Substitutions in a minibinder against a ricin B lectin domain protein

The target is a bacterial ricin B lectin domain-containing protein. Its site combines a hydrophobic N-terminal helix with strands and loops bearing aromatic residues, prolines and arginines.

Target sequence: MFGKVMLHCAAALLVSSAAAQSPRYYRLQLKSDGQFLDANHCASPVTLNPGSTFAGGACELWRLVPGSGGYYRLQLKYNKQYLDADHCTAPIGLNPGSTYAGGACQLWKFIPNGDGYYRLQLKYNGQYLDADHCTATLGLNPGSTYADGACQLWRLVPEPVRID

The starting 90-residue binder, which is the first lead: KEIKDYTYEELKAKMQQFKNSPELGLTAEEFDEMVEKLGEEGGLDPYMIEVKSDALADMVAEGEELTAEQGKALLILLFIKQKLAEEEAQ

Predicted complex (target, then binder):
Amino acid sequence: MFGKVMLHCAAALLVSSAAAQSPRYYRLQLKSDGQFLDANHCASPVTLNPGSTFAGGACELWRLVPGSGGYYRLQLKYNKQYLDADHCTAPIGLNPGSTYAGGACQLWKFIPNGDGYYRLQLKYNGQYLDADHCTATLGLNPGSTYADGACQLWRLVPEPVRID
Amino acid sequence: KEIKDYTYEELKAKMQQFKNSPELGLTAEEFDEMVEKLGEEGGLDPYMIEVKSDALADMVAEGEELTAEQGKALLILLFIKQKLAEEEAQ
Repeated sequence: MFGKVMLHCAAALLVSSAAAQSPRYYRLQLKSDGQFLDANHCASPVTLNPGSTFAGGACELWRLVPGSGGYYRLQLKYNKQYLDADHCTAPIGLNPGSTYAGGACQLWKFIPNGDGYYRLQLKYNGQYLDADHCTATLGLNPGSTYADGACQLWRLVPEPVRID
Repeated sequence: KEIKDYTYEELKAKMQQFKNSPELGLTAEEFDEMVEKLGEEGGLDPYMIEVKSDALADMVAEGEELTAEQGKALLILLFIKQKLAEEEAQ
């Protein structure tokens, strides 16, 4: 009971604070060229974009939704769908919440590179979200030495806080 | 100083410094278990500590239910953020 009471108190304090704010969204910026992971006018397949104003940027803004074991679903702001490796294969696209393979084809872990960039590791097979030879074709790849891994290294860039 | 502005070593030391705080309501064993799990899930990476905390907070704000493990992780992270903010205000 003691630990449960403290958890409830912490949750109540958090709800009071967070109730004044919308969920936080991020752009995912590729190290190699500074482009962002973008759902091509909010459609599949997912690609890269230098920075989109379409729908206020909502097609390249992602919320991290915690799963278990340190994995996250990445939820697109525009339509609430998730970054998904179609039945755990390429191409990378959007899907509603999936029960296929226990959701493992849309669960991603951020693996630090040590410089503020991360590899995004798919739960299903341990492979990483990769811009194929730093092109706009997204897929899965083992750890890559091409361009010192810069085609599979991503930085979280917070959406600016709305002042009004 | 924000939690994401700490080095890995500084943050680890801070978490151990607060391990037996009565406000947490966790046993030392529960605390150690949770710190180990945070470390195994990509390390205690300062950039991700803040992002992880915010993601859990957003779940609560959206009315989503946390697992016991997620609740403990959030409690530890919020407590550390509070204690660090108190130290900076001195």

Every structure and every verdict on binding here is computed, not measured. Each mutant is made from the current lead and compared with it.

1. Binder Asp58, in helix 3, rests on target Pro23 and holds target Arg24 by a salt bridge and a backbone hydrogen bond. In which direction does Asp58→Glu shift affinity? Downward; affinity is predicted to drop. Glu58 still touches Arg24 but pairs with target Arg63, which loses its salt bridge to binder Glu64. The longer acid seems to fit this polar network poorly.

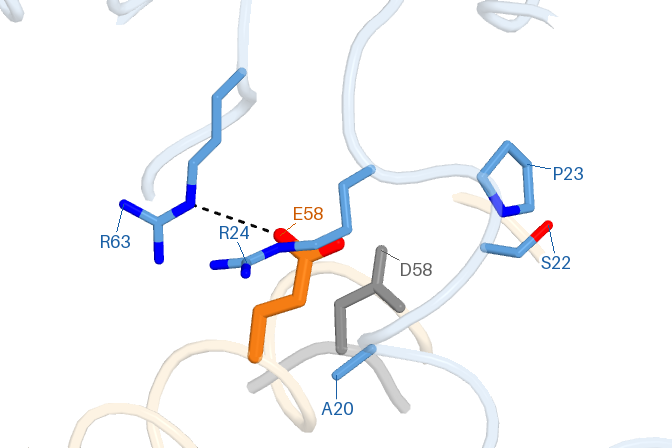
Asp58→Glu near target Pro23, Arg24 and Arg63, with the old side chain gray, the new one orange and target residues blue. The close-ups each come from a single predicted structure, whose polar contacts are dashed; a bond that most other predictions lack is treated as absent in the text.

2. Binder Leu24 lies in a loop with no lasting target contact. How would Leu24→Met change the interaction? In the model it hardly would. Methionine makes no lasting contact either, which probably explains the indifference.

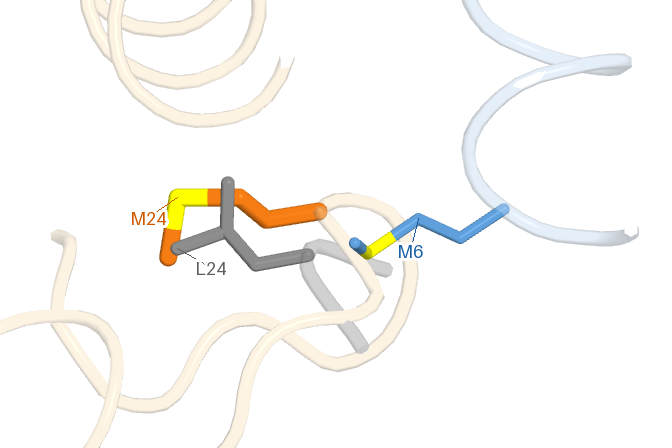
Leu24→Met with target Met6.

3. Binder Leu56, in helix 3, lies against target Pro66. What does Leu56→Val do to complex formation? It is predicted to leave it about the same. Valine only grazes Pro66, but the binder shifts and gains contacts with target Tyr72 and Leu13, which may compensate.

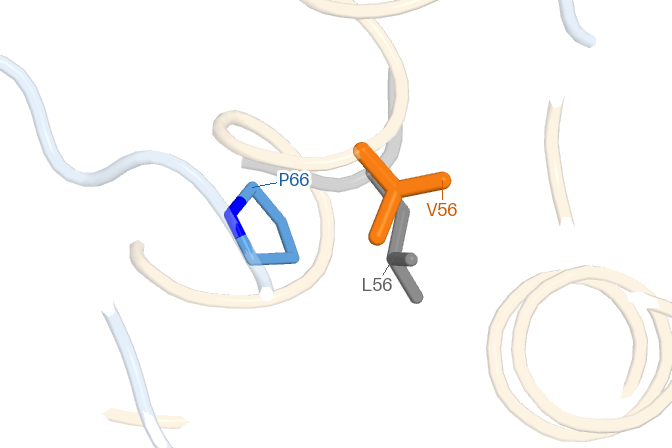
Leu56→Val beside target Pro66.

4. Does Leu56→Ala, at the same contact with target Pro66, retain less affinity than the current lead? Yes, it is predicted to retain less. Alanine also just brushes Pro66, and the changes elsewhere resemble those with valine. The contacts do not explain the difference, though a lone methyl group may leave too much space unfilled.

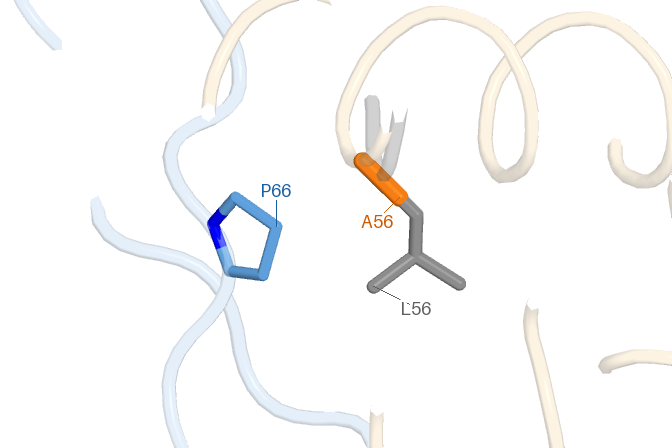
Leu56→Ala beside target Pro66.

5. Which way does affinity move with Asp58→Pro, which replaces the binder's partner for target Pro23 and Arg24? Downward, by prediction. Proline keeps the Pro23 contact but forms neither bond to Arg24, and binder Glu62 and Glu64 lose their holds on target Pro23 and Arg63. Its rigid ring may distort the helix and displace these neighbours.

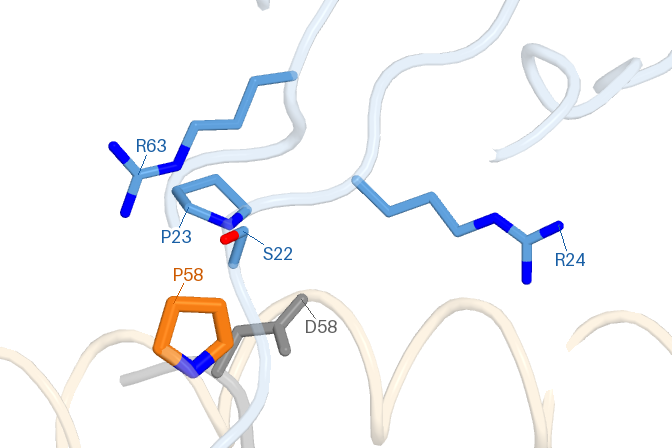
Asp58→Pro near target Pro23, Arg24 and Arg63.

6. Binder Glu23, in a loop, only skims target Met6. How would Glu23→Ala change the interaction? It is not expected to change it. Alanine has no persistent contact, and the glutamate apparently had little to contribute.

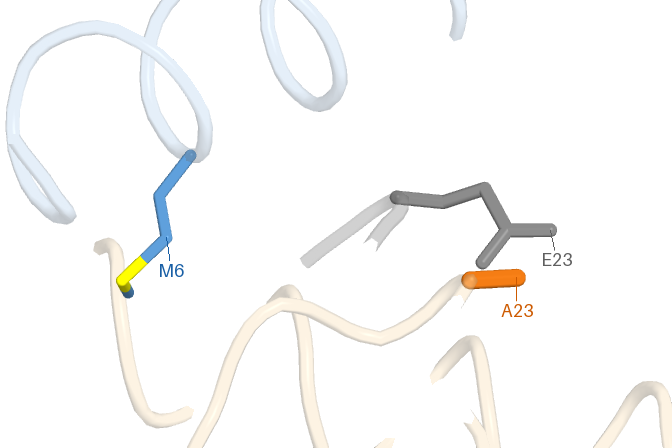
Glu23→Ala with target Met6.

7. Binder Lys52, in helix 3, just reaches target Tyr72. What does Lys52→Tyr do to complex formation? It is predicted to favour it strongly, and this mutant becomes the current lead. Tyr52 settles against target Pro66 and Tyr72, and as the binder shifts, its Met48 also meets Tyr72. An aromatic ring probably covers these two target rings much better than a flexible, charged chain does.

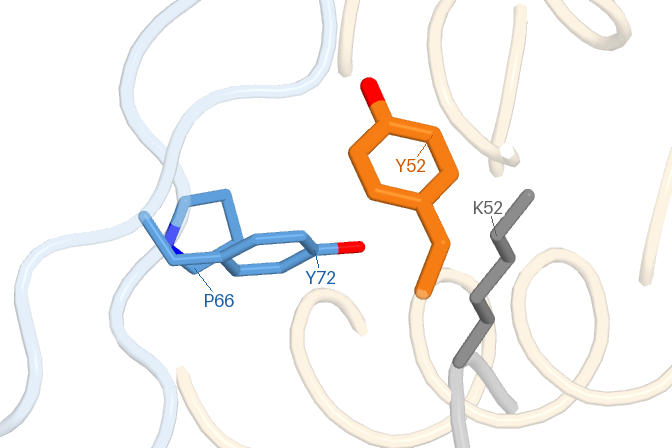
Lys52→Tyr beside target Pro66 and Tyr72.

8. With Tyr52 in place, binder Asp58 still engages target Pro23 and Arg24. Does Asp58→Glu retain less affinity than this lead? Yes, the prediction is that it retains less. Glu58 keeps the Arg24 salt bridge but loses the backbone hydrogen bond and the Pro23 contact. The binder moves, and its Asp54 lets go of Arg24, suggesting that the extra length disturbs the neighbouring acid too.

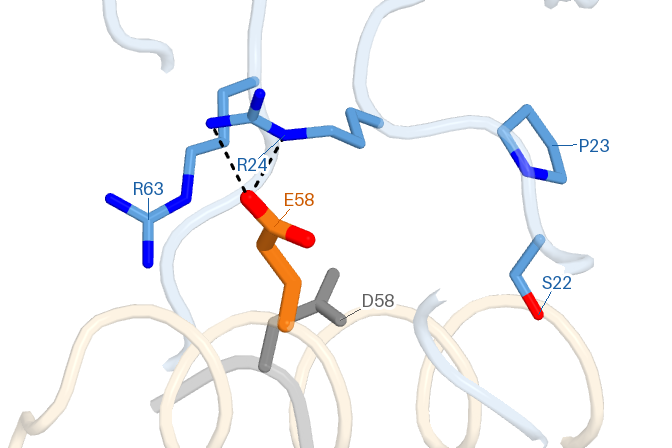
Asp58→Glu near target Ser22, Pro23, Arg24 and Arg63.

9. Binder Asp45, in a loop, touches target Pro112 and Tyr118 and hydrogen-bonds to the tyrosine. In which direction does Asp45→Trp shift affinity? Downward; the computed affinity falls. Tryptophan keeps only the Pro112 contact. A small hydrogen-bond acceptor seems to suit Tyr118 better than a bulky ring.

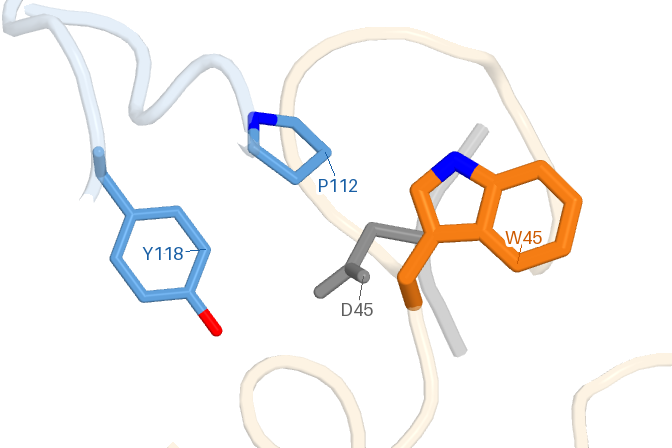
Asp45→Trp beside target Pro112 and Tyr118.

10. Binder Leu56 still lies against target Pro66. How would Leu56→Phe change the interaction? It is predicted to weaken it greatly. Phenylalanine touches Pro66, but the binder is displaced and its Glu41 loses the hydrogen bonds to the backbone of target Gly69 and Gly70. The ring is probably too large for a spot where leucine or valine fits.

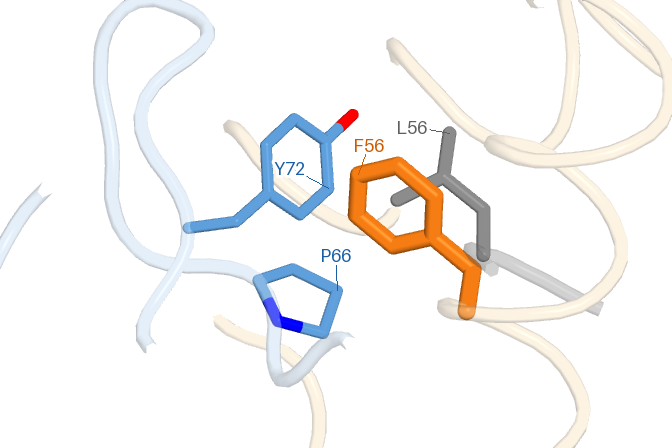
Leu56→Phe near target Pro66 and Tyr72.

11. In the current lead, binder Lys72 in helix 4 has no stable target contact. What does Lys72→Arg do to complex formation? The model leaves it essentially unaffected. Arginine keeps the charge and likewise finds no partner, so the target presumably sees little difference.

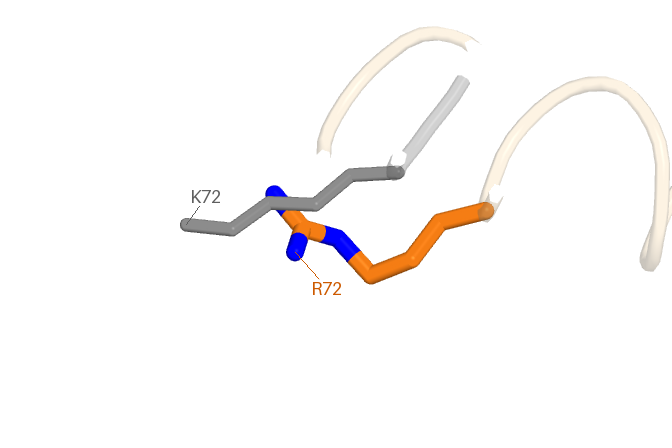
Lys72→Arg, with no target residue close enough to be drawn.

12. Does Asp58→Gly, which removes the binder side chain facing target Pro23 and Arg24, retain less affinity than the current lead? No, it is predicted to retain about the same. Glycine forms neither bond to Arg24 and only grazes target Pro23 and Arg63, while the shifted binder picks up target Ala19, Tyr26 and Leu64. Aspartate's bonds are evidently dispensable here, so glutamate and proline may cost more through awkward fit than through lost bonds.

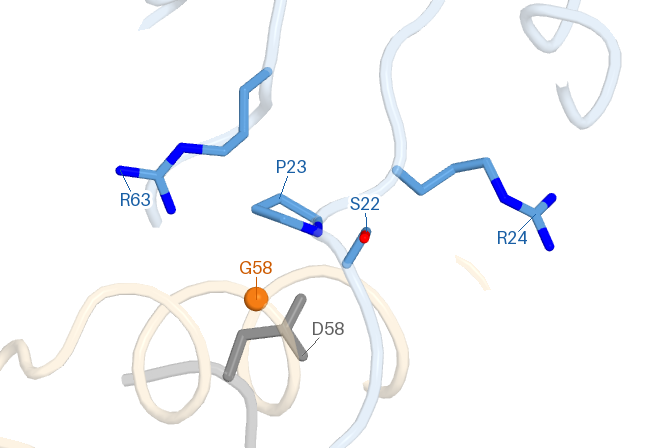
Asp58→Gly near target Pro23, Arg24 and Arg63.

13. Binder Leu75, in helix 4, sits against target Met6. Which way does Leu75→Phe move affinity? Neither way; predicted affinity is about unchanged. Phenylalanine makes the same contact, suggesting that either hydrophobic side chain serves against the target's N-terminal helix.

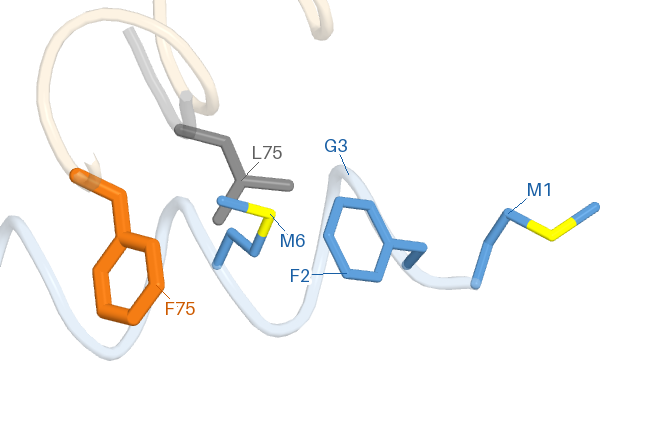
Leu75→Phe near target Phe2 and Met6.

14. Binder Glu41, in helix 2, touches target Gly69 and hydrogen-bonds to the backbone of Gly69 and Gly70. How would Glu41→Asp change the interaction? It is predicted to strengthen it, and this mutant becomes the current lead. Aspartate lies against both glycines without those hydrogen bonds, and binder Leu78 gains target Leu13. Close packing on the glycine loop may matter more than bonding to it, though the contacts do not settle the cause.

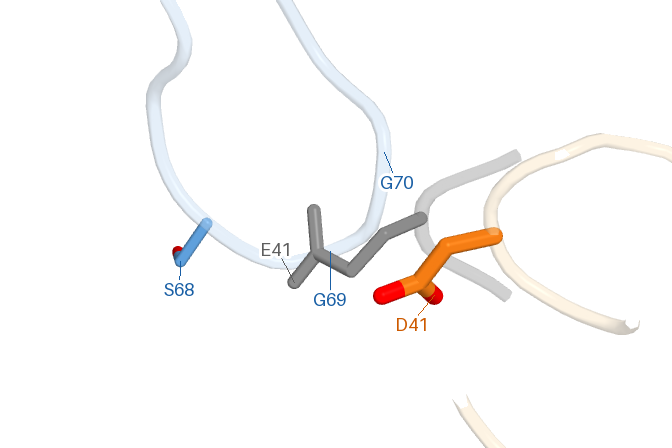
Glu41→Asp beside target Gly69 and Gly70.

15. Binder Val51, in helix 3, lightly touches target Tyr26, Leu64, Tyr72 and Leu156. What does Val51→Phe do to complex formation? It is predicted to disfavour it. Phenylalanine presses on Tyr26 and Leu156, but the binder shifts, its Tyr47 leaves Leu156, and its Asp41 no longer lies against the glycines, despite a new hydrogen bond to Gly69. The ring likely makes its own contacts at the expense of others.

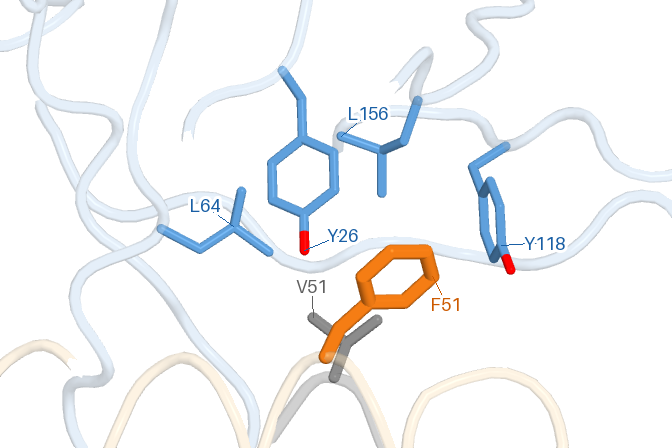
Val51→Phe among target Tyr26, Leu64, Tyr118 and Leu156.

16. In the lead carrying Asp41 and Tyr52, binder Asp58 keeps its hold on target Pro23 and Arg24. Does Asp58→Glu retain less affinity here? Yes, less is predicted. Glu58 preserves the salt bridge but not the backbone hydrogen bond, while binder Asp54 loses Arg24 and binder Glu62 loses Pro23. Once more, the longer side chain appears to unsettle its neighbours.

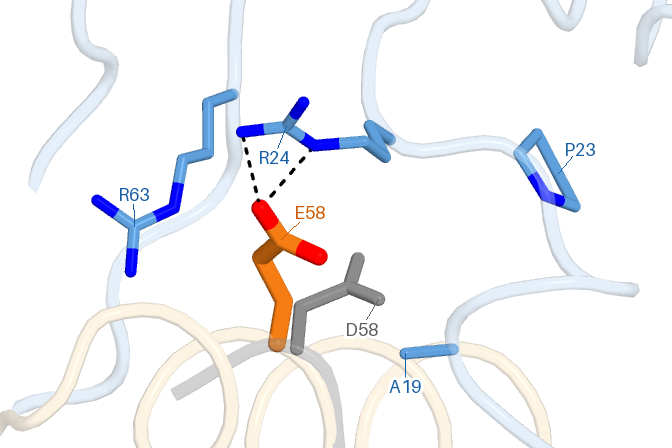
Asp58→Glu near target Pro23, Arg24 and Arg63.

17. Binder Asp41 lies against target Gly69 and Gly70. In which direction does Asp41→Tyr shift affinity? In neither; it is expected to stay about level, so the lead keeps Asp41. Tyrosine covers the same glycines. This suggests that neither negative charge nor small size is required, and that what aspartate and tyrosine share is their packing on the loop.

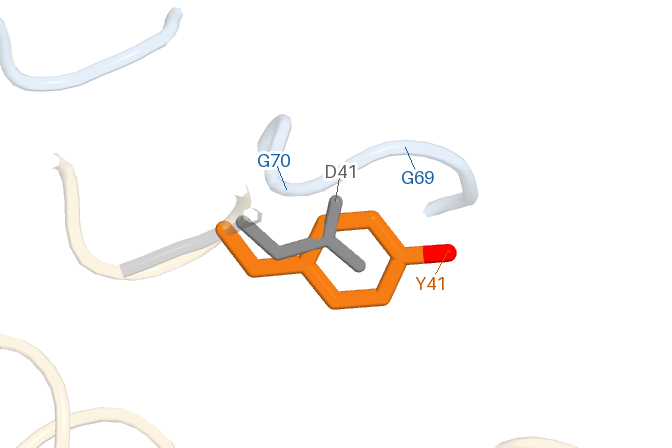
Asp41→Tyr beside target Gly69 and Gly70.

The best design overall carries Glu41→Asp/Lys52→Tyr. It is predicted to bind far better than the starting binder, and its modelled interface is confident.

Final sequence: KEIKDYTYEELKAKMQQFKNSPELGLTAEEFDEMVEKLGEDGGLDPYMIEVYSDALADMVAEGEELTAEQGKALLILLFIKQKLAEEEAQ

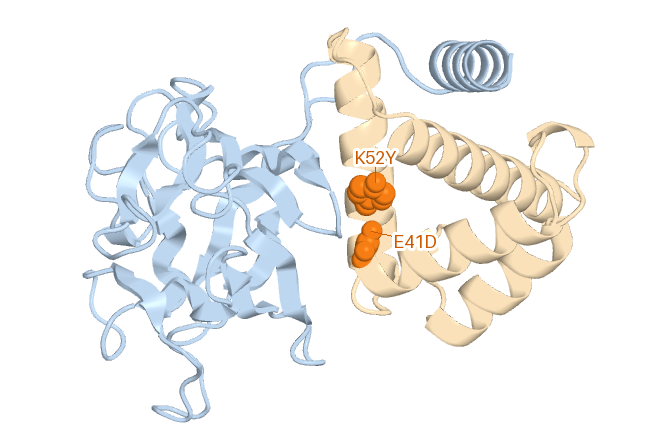
The whole final complex, with the target pale blue, the binder pale orange and the side chains that differ from the start as orange spheres.

For this target, the predictions favour a helix laid across its Pro66 and Tyr72, above all with tyrosine at binder position 52. Around it they favour moderate aliphatic side chains: leucine or valine at 56, and valine at 51. Binder Met48 adds packing on target Tyr72, Phe110 and Tyr118, although it was never varied. At the edges, the models prefer aspartate or tyrosine at 41 against the glycine loop, and aspartate at 45 to bond with target Tyr118. Binder Asp54 and Asp58 pair with target Arg24, though glycine is tolerated at 58.

The substitutions to avoid, by these predictions, are phenylalanine at binder positions 51 and especially 56, alanine at 56, tryptophan at 45, and glutamate or proline at 58. Those tried at 23, 24, 72 and 75, on or near the face toward the target's N-terminal helix, make little predicted difference.